Minibinder variants against a Thermus AB hydrolase-1 domain-containing protein

The surface covered on this Thermus AB hydrolase-1 domain-containing protein took in its N-terminus, an exposed strand, and several neighbouring helices and loops. The binder was a 73-residue minibinder. All structures and binding outcomes here came from computation, not experiment.

Target sequence: MAFAEGALDALKVAFQEGARSLVLLSPVLFRDALLSARLGALRFGLERGGVEGFARVGRALFFGALSAGSEEVYEAWKEGLSEAGLWRWLGRLEALADERRWLRGTAARVLVVQGALDAFTPPLHGAKVADFAKGEALRFVVDEAGHLVPWEAQEEVRDLVADFLLGEGFRPLPGGLAL

Starting binder: MFRRYRFIQYRRDRDGRLLVEVYEYEYERRRSRPRFRRPREFVRAFVRELRRPLRSAGIDLPVNFPLDSFDPR

Modelled complex:
Amino acid sequence: MAFAEGALDALKVAFQEGARSLVLLSPVLFRDALLSARLGALRFGLERGGVEGFARVGRALFFGALSAGSEEVYEAWKEGLSEAGLWRWLGRLEALADERRWLRGTAARVLVVQGALDAFTPPLHGAKVADFAKGEALRFVVDEAGHLVPWEAQEEVRDLVADFLLGEGFRPLPGGLAL
Amino acid sequence: MFRRYRFIQYRRDRDGRLLVEVYEYEYERRRSRPRFRRPREFVRAFVRELRRPLRSAGIDLPVNFPLDSFDPR
Repeated sequence: MAFAEGALDALKVAFQEGARSLVLLSPVLFRDALLSARLGALRFGLERGGVEGFARVGRALFFGALSAGSEEVYEAWKEGLSEAGLWRWLGRLEALADERRWLRGTAARVLVVQGALDAFTPPLHGAKVADFAKGEALRFVVDEAGHLVPWEAQEEVRDLVADFLLGEGFRPLPGGLAL
Repeated sequence: MFRRYRFIQYRRDRDGRLLVEVYEYEYERRRSRPRFRRPREFVRAFVRELRRPLRSAGIDLPVNFPLDSFDPR
């Protein structure tokens, strides 16, 4: 299981060890023009306003429209920020290559979980990650959660991930669209 | 309380064609309150609670969770 940019290391381990299942929470595995622009906005906020400038942009990108539970997550997240940490984080993400190809090298079952309000790596971004899976891939989009989905929707994500890993079937409602 | 989620299943047939199925998934939300202190405290608690049922089933779960990558240290 991996969150955000931690997904790359998890993919490499899954490839090397032959993992059966892989869980990706808000994965950050490639940069498109939109993610590059969002990183640029975060960088500009940091340059102009320090930690607070970054956090103001990050509120919009990571949390979108705050739910009551997400407001507490935002404040706790903001309190933990540092300028040095943010520069390191930006540097890593700005250097990100397209690492989705590792998904072609594993037969693992893949679960991708994202928040509906995630404006940093929105649901369409996660769809482009799941599309690279060689085997079965499942995507869940959690209403009223942003980029920090495992923190913003702790019980929902924990139960979903446990059910997936225990091999328990999901019961999709009738009327699914097959292509 | 029930919530509706889109469950999207991706499969590949024998020819490598991508099959996309869209379902609605109903999920019952638990009533427990989230406790927020620091990213690292959350990560430890979340992983511990997730691992509990998995350990009973003999599943060892490797985790890469850099939520604390925003942390100054």

Each design was made from the template, the best binder so far, and compared with it.

The binder was first altered by Y10G+E49Y, and its predicted grip on the target loosened. The mutations removed a ring from the first strand and traded a helix charge for a ring. Neither the start nor this variant could be placed reliably on the target, so no contacts explained the result.

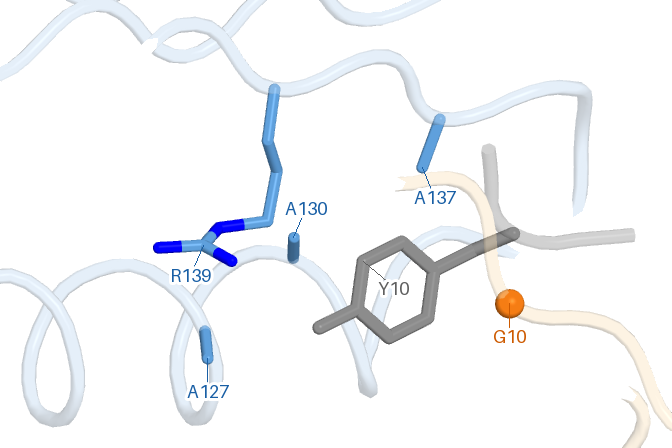
Y10G near target A137 and R139, with the old side chain gray, the new one orange and target residues blue. These views use one predicted model apiece and draw its polar contacts as dashes; the description keeps to bonds found in a majority of the models.

Next to the template, the R33N+F65L variant was predicted to bind about equally well. These loop mutations removed a positive charge and made a hydrophobic side chain smaller. The binder's placement stayed uncertain, and neither was kept.

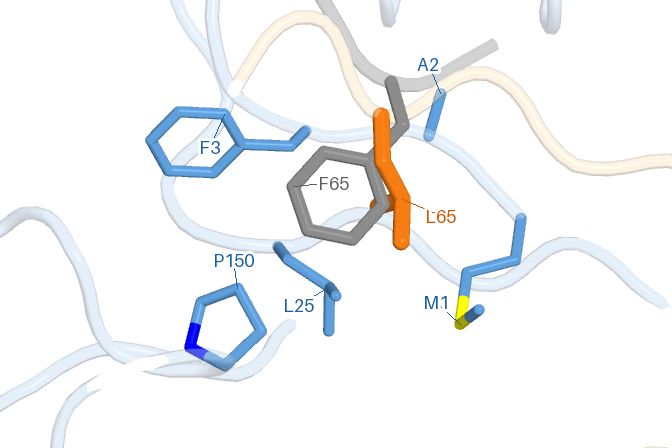
F65L with target M1, F3, L25 and P150.

The short version for P53V: worse predicted binding. Valine normally suits a helix better than proline, but that did not help in this one. With no dependable model of the complex, the cause stayed open, and the start remained the template.

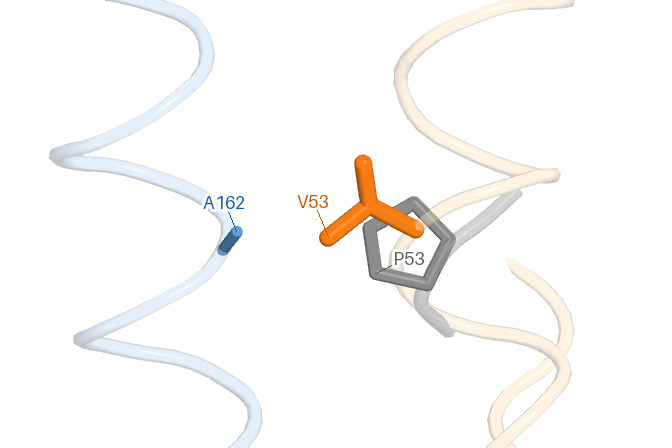
P53V beside target A162.

Predicted binding after F65W was far stronger. The binder now took a well-defined position, with this loop tryptophan against target M1, F3, L25 and P150. The large indole plausibly filled that hydrophobic patch as neither phenylalanine nor leucine could. This design became the template.

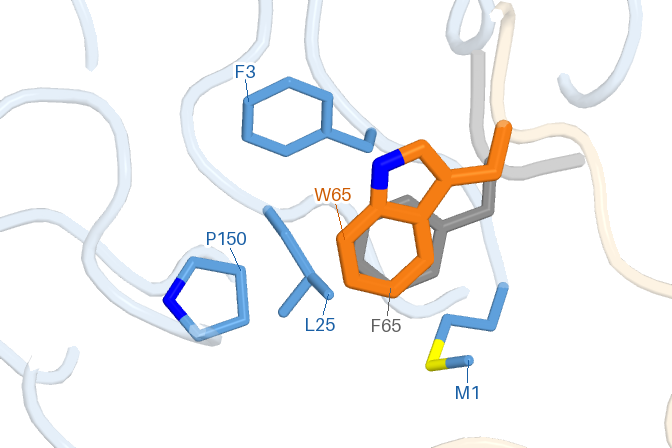
F65W among target M1, F3, L25 and P150.

Y10F+S32Y was predicted to impair binding by a large margin. The defined placement was lost, and the pair was dropped. Binder Y10 had paired backbones with target A137 and hydrogen-bonded to target R139, while loop residue S32 only grazed target E155. Loss of the Y10 hydroxyl was a plausible cause, though added bulk at position 32 could not be excluded.

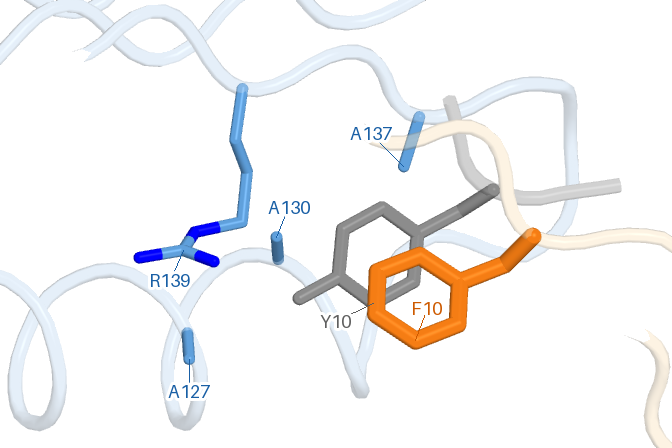
Y10F with target A130, A137 and R139.

Y23L+R33K left an about equally good binder in the prediction. On the second strand, Y23 had rested on target P172 and L173, whereas leucine met target L177, A178 and L179. Position 33 gave up only marginal contacts, and binder R3 and R4 lost theirs with target V142 and D143. The new packing may have offset the losses. The template stood.

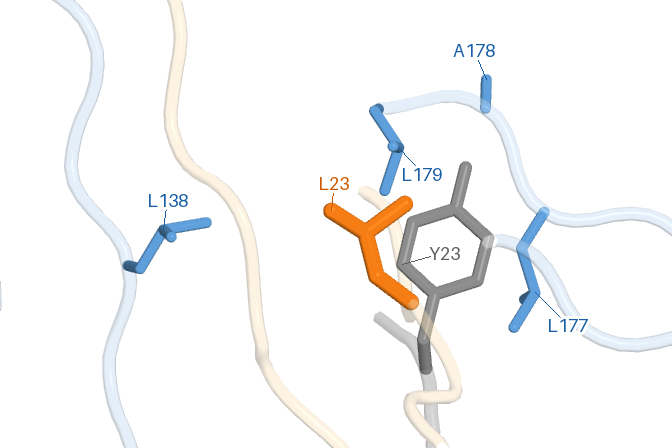
Y23L near target L177, A178 and L179, with the old binder laid onto the new pose.

With the binder altered by S32F+P34H, its modelled grip stayed much as it was. In this loop, phenylalanine found no steady partner, and histidine exchanged proline's glancing contacts for packing on target Q154. Neither position seemed to bear much load, and neither mutation was kept.

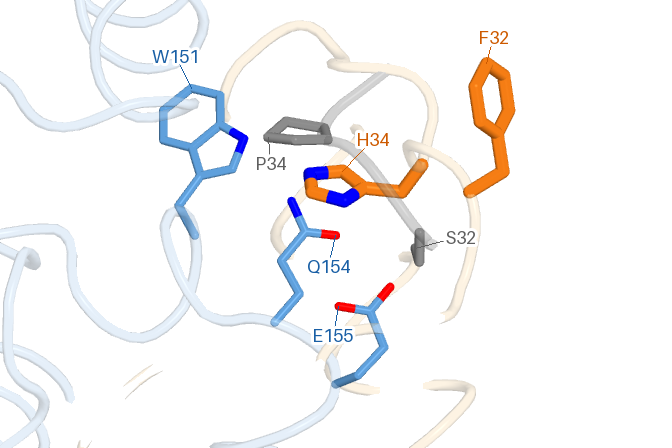
S32F+P34H near target W151, Q154 and E155, with the old binder laid onto the new pose.

Compared with the template, L50V+F70N was predicted to bind far worse. Helix residue L50 had nestled against target M1, R158, V161 and A162, and loop residue F70 against target W77, G80 and L81. The variant had no reliable placement and was discarded. Shortening one hydrophobic side chain and making the other polar probably undermined this packing, but their separate shares were unknown.

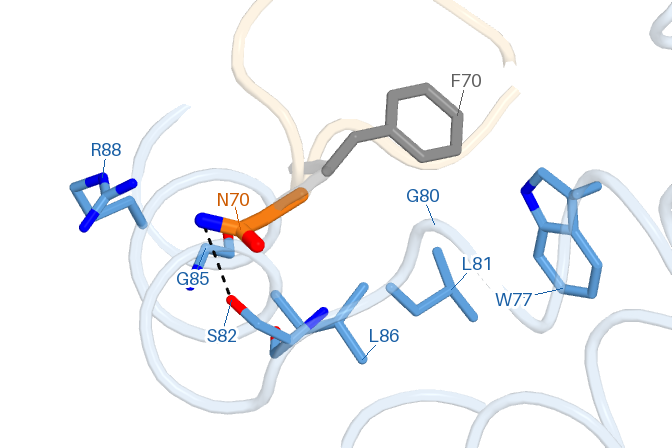
F70N with target W77, G80 and L81.

In short, R30K brought no real change in expected binding. Lysine lay against target E155 as arginine had, preserving a long, positive loop side chain beside an acidic partner. The template kept arginine.

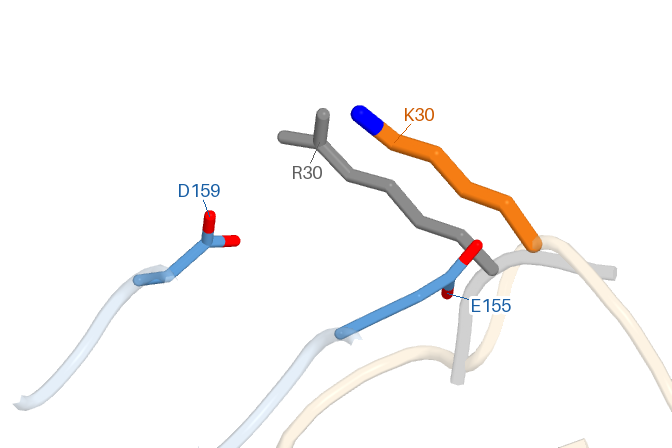
R30K near target E155 and D159.

After S69M, computed binding was stronger. The loop serine had touched target W89 and made a backbone hydrogen bond with target S82. Methionine kept both and also reached target W77, L81 and L86, suggesting that a longer side chain made better use of this hydrophobic patch. Elsewhere, binder R29 gained a salt bridge to target E156, while binder R3 and R4 lost contact with target V142 and D143. S69M was carried forward.

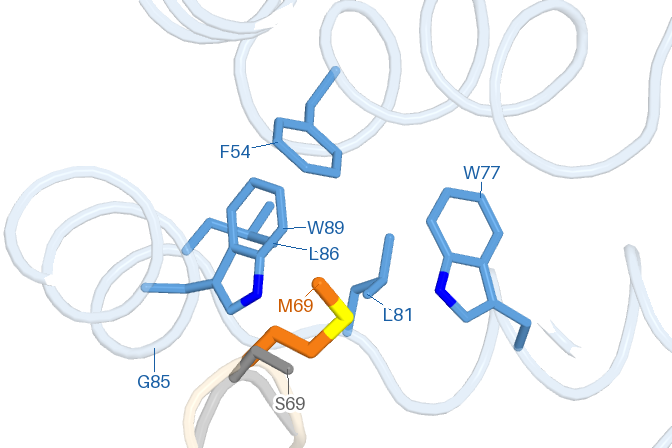
S69M among target W77, L81, L86 and W89.

E49S+D68E made little difference to predicted binding. Helix position 49 only brushed target R158 with either residue. Loop residue D68 had formed a salt bridge with target R92 while sitting near the like charge of target E5, and glutamate bridged to target R88 instead. The pair was not kept.

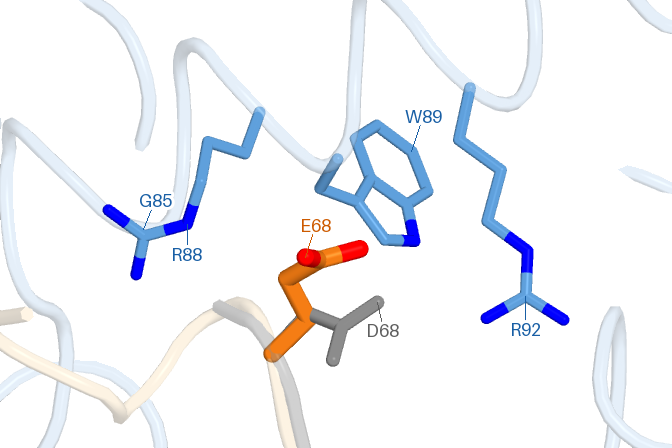
D68E, from the paired mutations, with target R88 and R92.

D68E alone left the binder about as good as before, by prediction. Glutamate again switched the salt bridge from target R92 to R88, and it also leaned on target W89. Among other shifts, binder R29 lost its bridge to target E156. Swapping one arginine partner for another apparently offered no net gain, so D68 stayed.

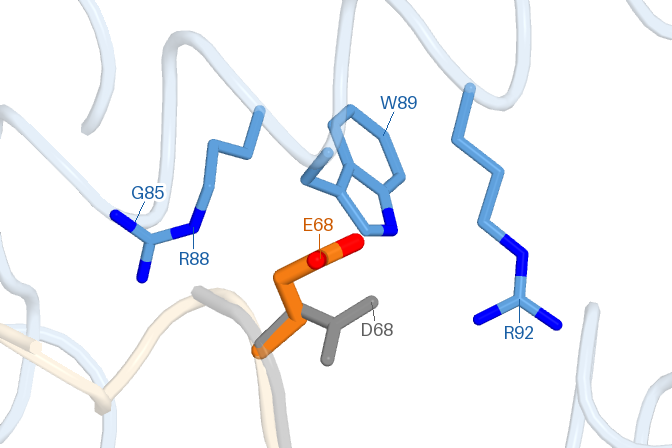
D68E alone with target R88, W89 and R92.

The binder was next altered by R31I, and its expected grip was essentially unchanged. The loop arginine had touched target A68, whereas isoleucine held no lasting contact. That contact therefore looked dispensable, and the template stood.

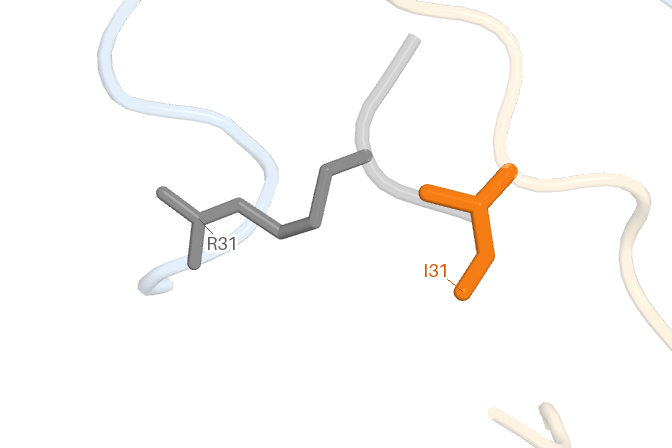
R31I, with the old binder laid onto the new pose and no target residue close enough to draw.

Set beside the template, M69E+D71E was modelled to bind about equally well. E69 kept the backbone bond to target S82 and the packing on L81 and W89, but lost target W77 and L86 and lay near the negative target E5. E71 retained a backbone bond with target G80 and added contact with S82, while binder R4 regained its bond to target D143. Glutamate's methylene groups may have partly stood in for methionine, or the other gains may have masked a cost. Neither mutation was kept.

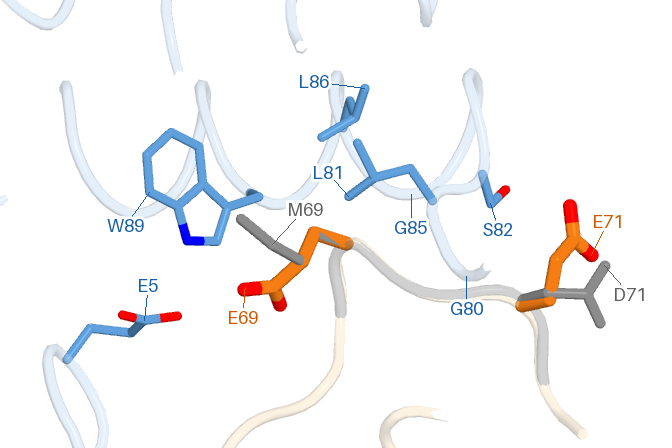
M69E+D71E with target E5, G80, L81, S82 and W89.

The short version for R35Y: about the same computed binding. The loop arginine had skimmed target Q154 and E155, and tyrosine found no stable partner. Nearby, binder R33 and F36 gained contacts with target E152 and Q154, while binder R29 lost its salt bridge. These shifts seemed to cancel, and R35 stayed.

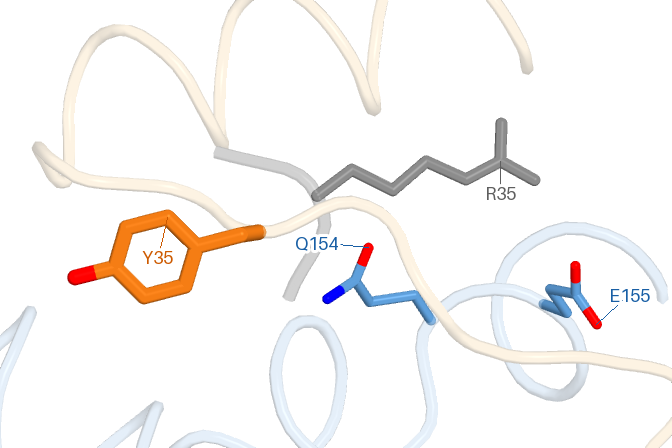
R35Y near target Q154 and E155.

Binding after R29L+A57G was predicted to be far weaker. The complex was no longer well defined, and the pair was rejected. Loop residue R29 had lain on target V142, hydrogen-bonded to the backbone of target D143 and E144, and bridged to target E156. Leucine could supply none of those polar bonds. A57 had scarcely reached target L166, but glycine might have destabilized the binder's helix, so either mutation could have contributed.

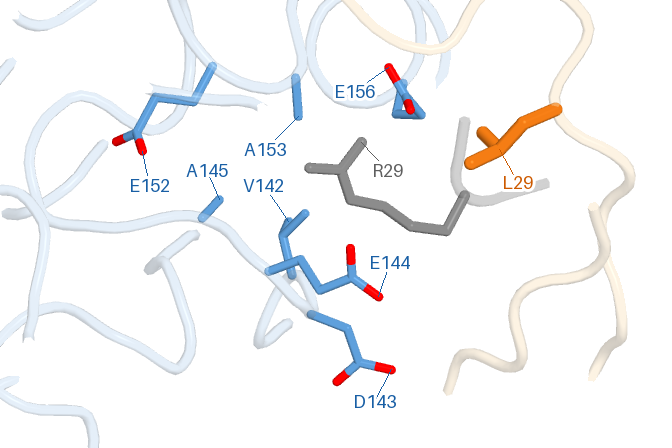
R29L near target V142, D143, E144 and E156, with the variant laid onto the earlier design's pose.

Y5I+F7L was predicted to improve binding. On the first strand, Y5 had contacted target F140 and hydrogen-bonded to the backbone of target V141. Isoleucine gave up that bond but packed against target F140, V142 and E156. Leucine kept the partners of F7, target L138, F140 and F170. Binder R3 also gained contact with target V142 and bonds to the backbone of target E144 and E152. Smaller aliphatic side chains may have let the strand seat better, though neither was tested alone. Both entered the template.

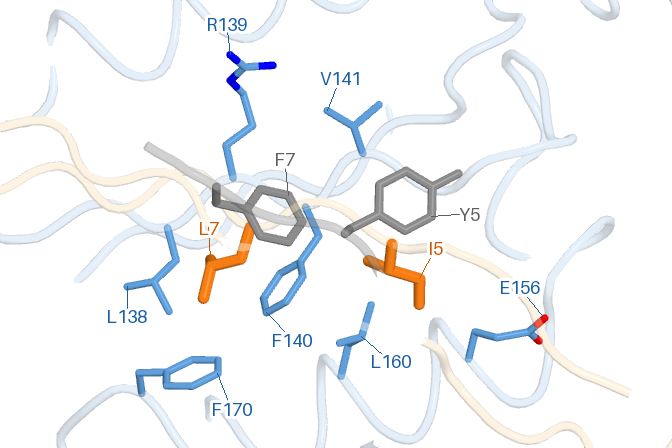
Y5I+F7L near target L138, F140, E156 and F170, with the old binder laid onto the new pose.

I8Y+R38S left a stronger predicted binder. Strand position 8 kept its backbone pairing and packing with target R139, and tyrosine extended the contact to target V141. Loop position 38 stayed at the fringe, near target W151. Among other shifts, binder Q9 and Y10 gained packing on target L138 and D131. The ring's broader coverage of the target strand was a plausible reason, but removing the arginine may also have mattered. Both mutations were kept.

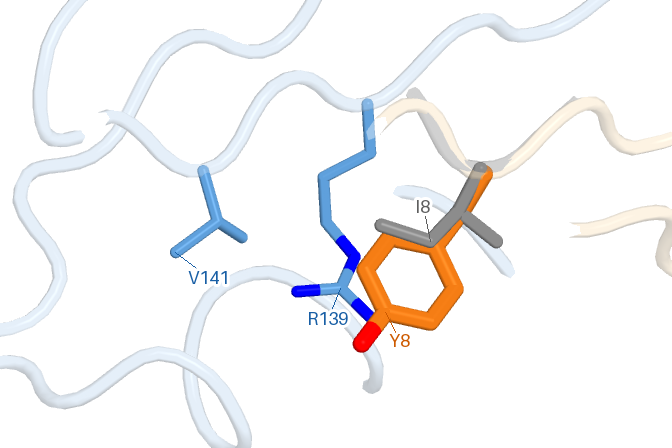
I8Y with target R139 and V141.

This last design was the best overall. It carried Y5I+F7L+I8Y+R38S+F65W+S69M and was predicted to bind far better than the start.

Final binder: MFRRIRLYQYRRDRDGRLLVEVYEYEYERRRSRPRFRSPREFVRAFVRELRRPLRSAGIDLPVNWPLDMFDPR

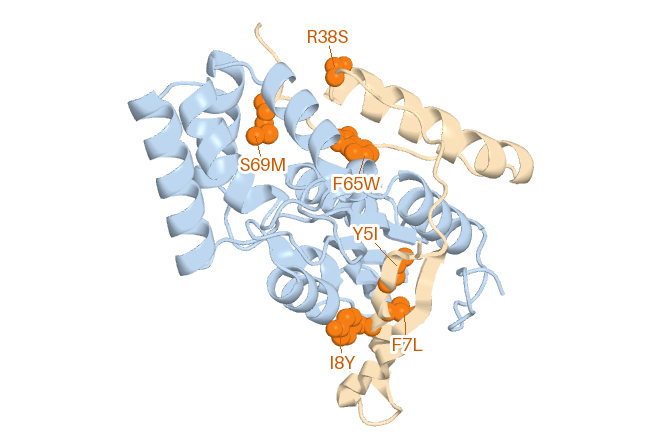
The final complex, with the target pale blue, the binder pale orange and side chains that differ from the start as orange spheres.

The predictions favored a binder that engaged three areas. In the C-terminal loop, they favored tryptophan at 65 against target M1, F3, L25 and P150, and a side chain at 69 long enough to reach target L81, such as methionine, next to an aromatic F70. Along the first strand, they favored backbone pairing with target A137, R139, V141 and D143, with aliphatic residues at 5 and 7 and tyrosines at 8 and 10, although those choices were tested only in pairs. On the binder's helix, hydrophobic F42, F46, L50 and L54 covered the target surface from P150 to L166.

The changes to avoid were those that disturbed well-engaged residues: removing the Y10 hydroxyl, shrinking L50 while making F70 polar, or replacing R29 with leucine. Each came in a double mutant with a large predicted loss. Apart from S32Y, whose effect could not be separated from that of Y10F, mutations at binder positions 30 to 35 made little difference to computed binding, as did a switch of salt-bridge partner at 68.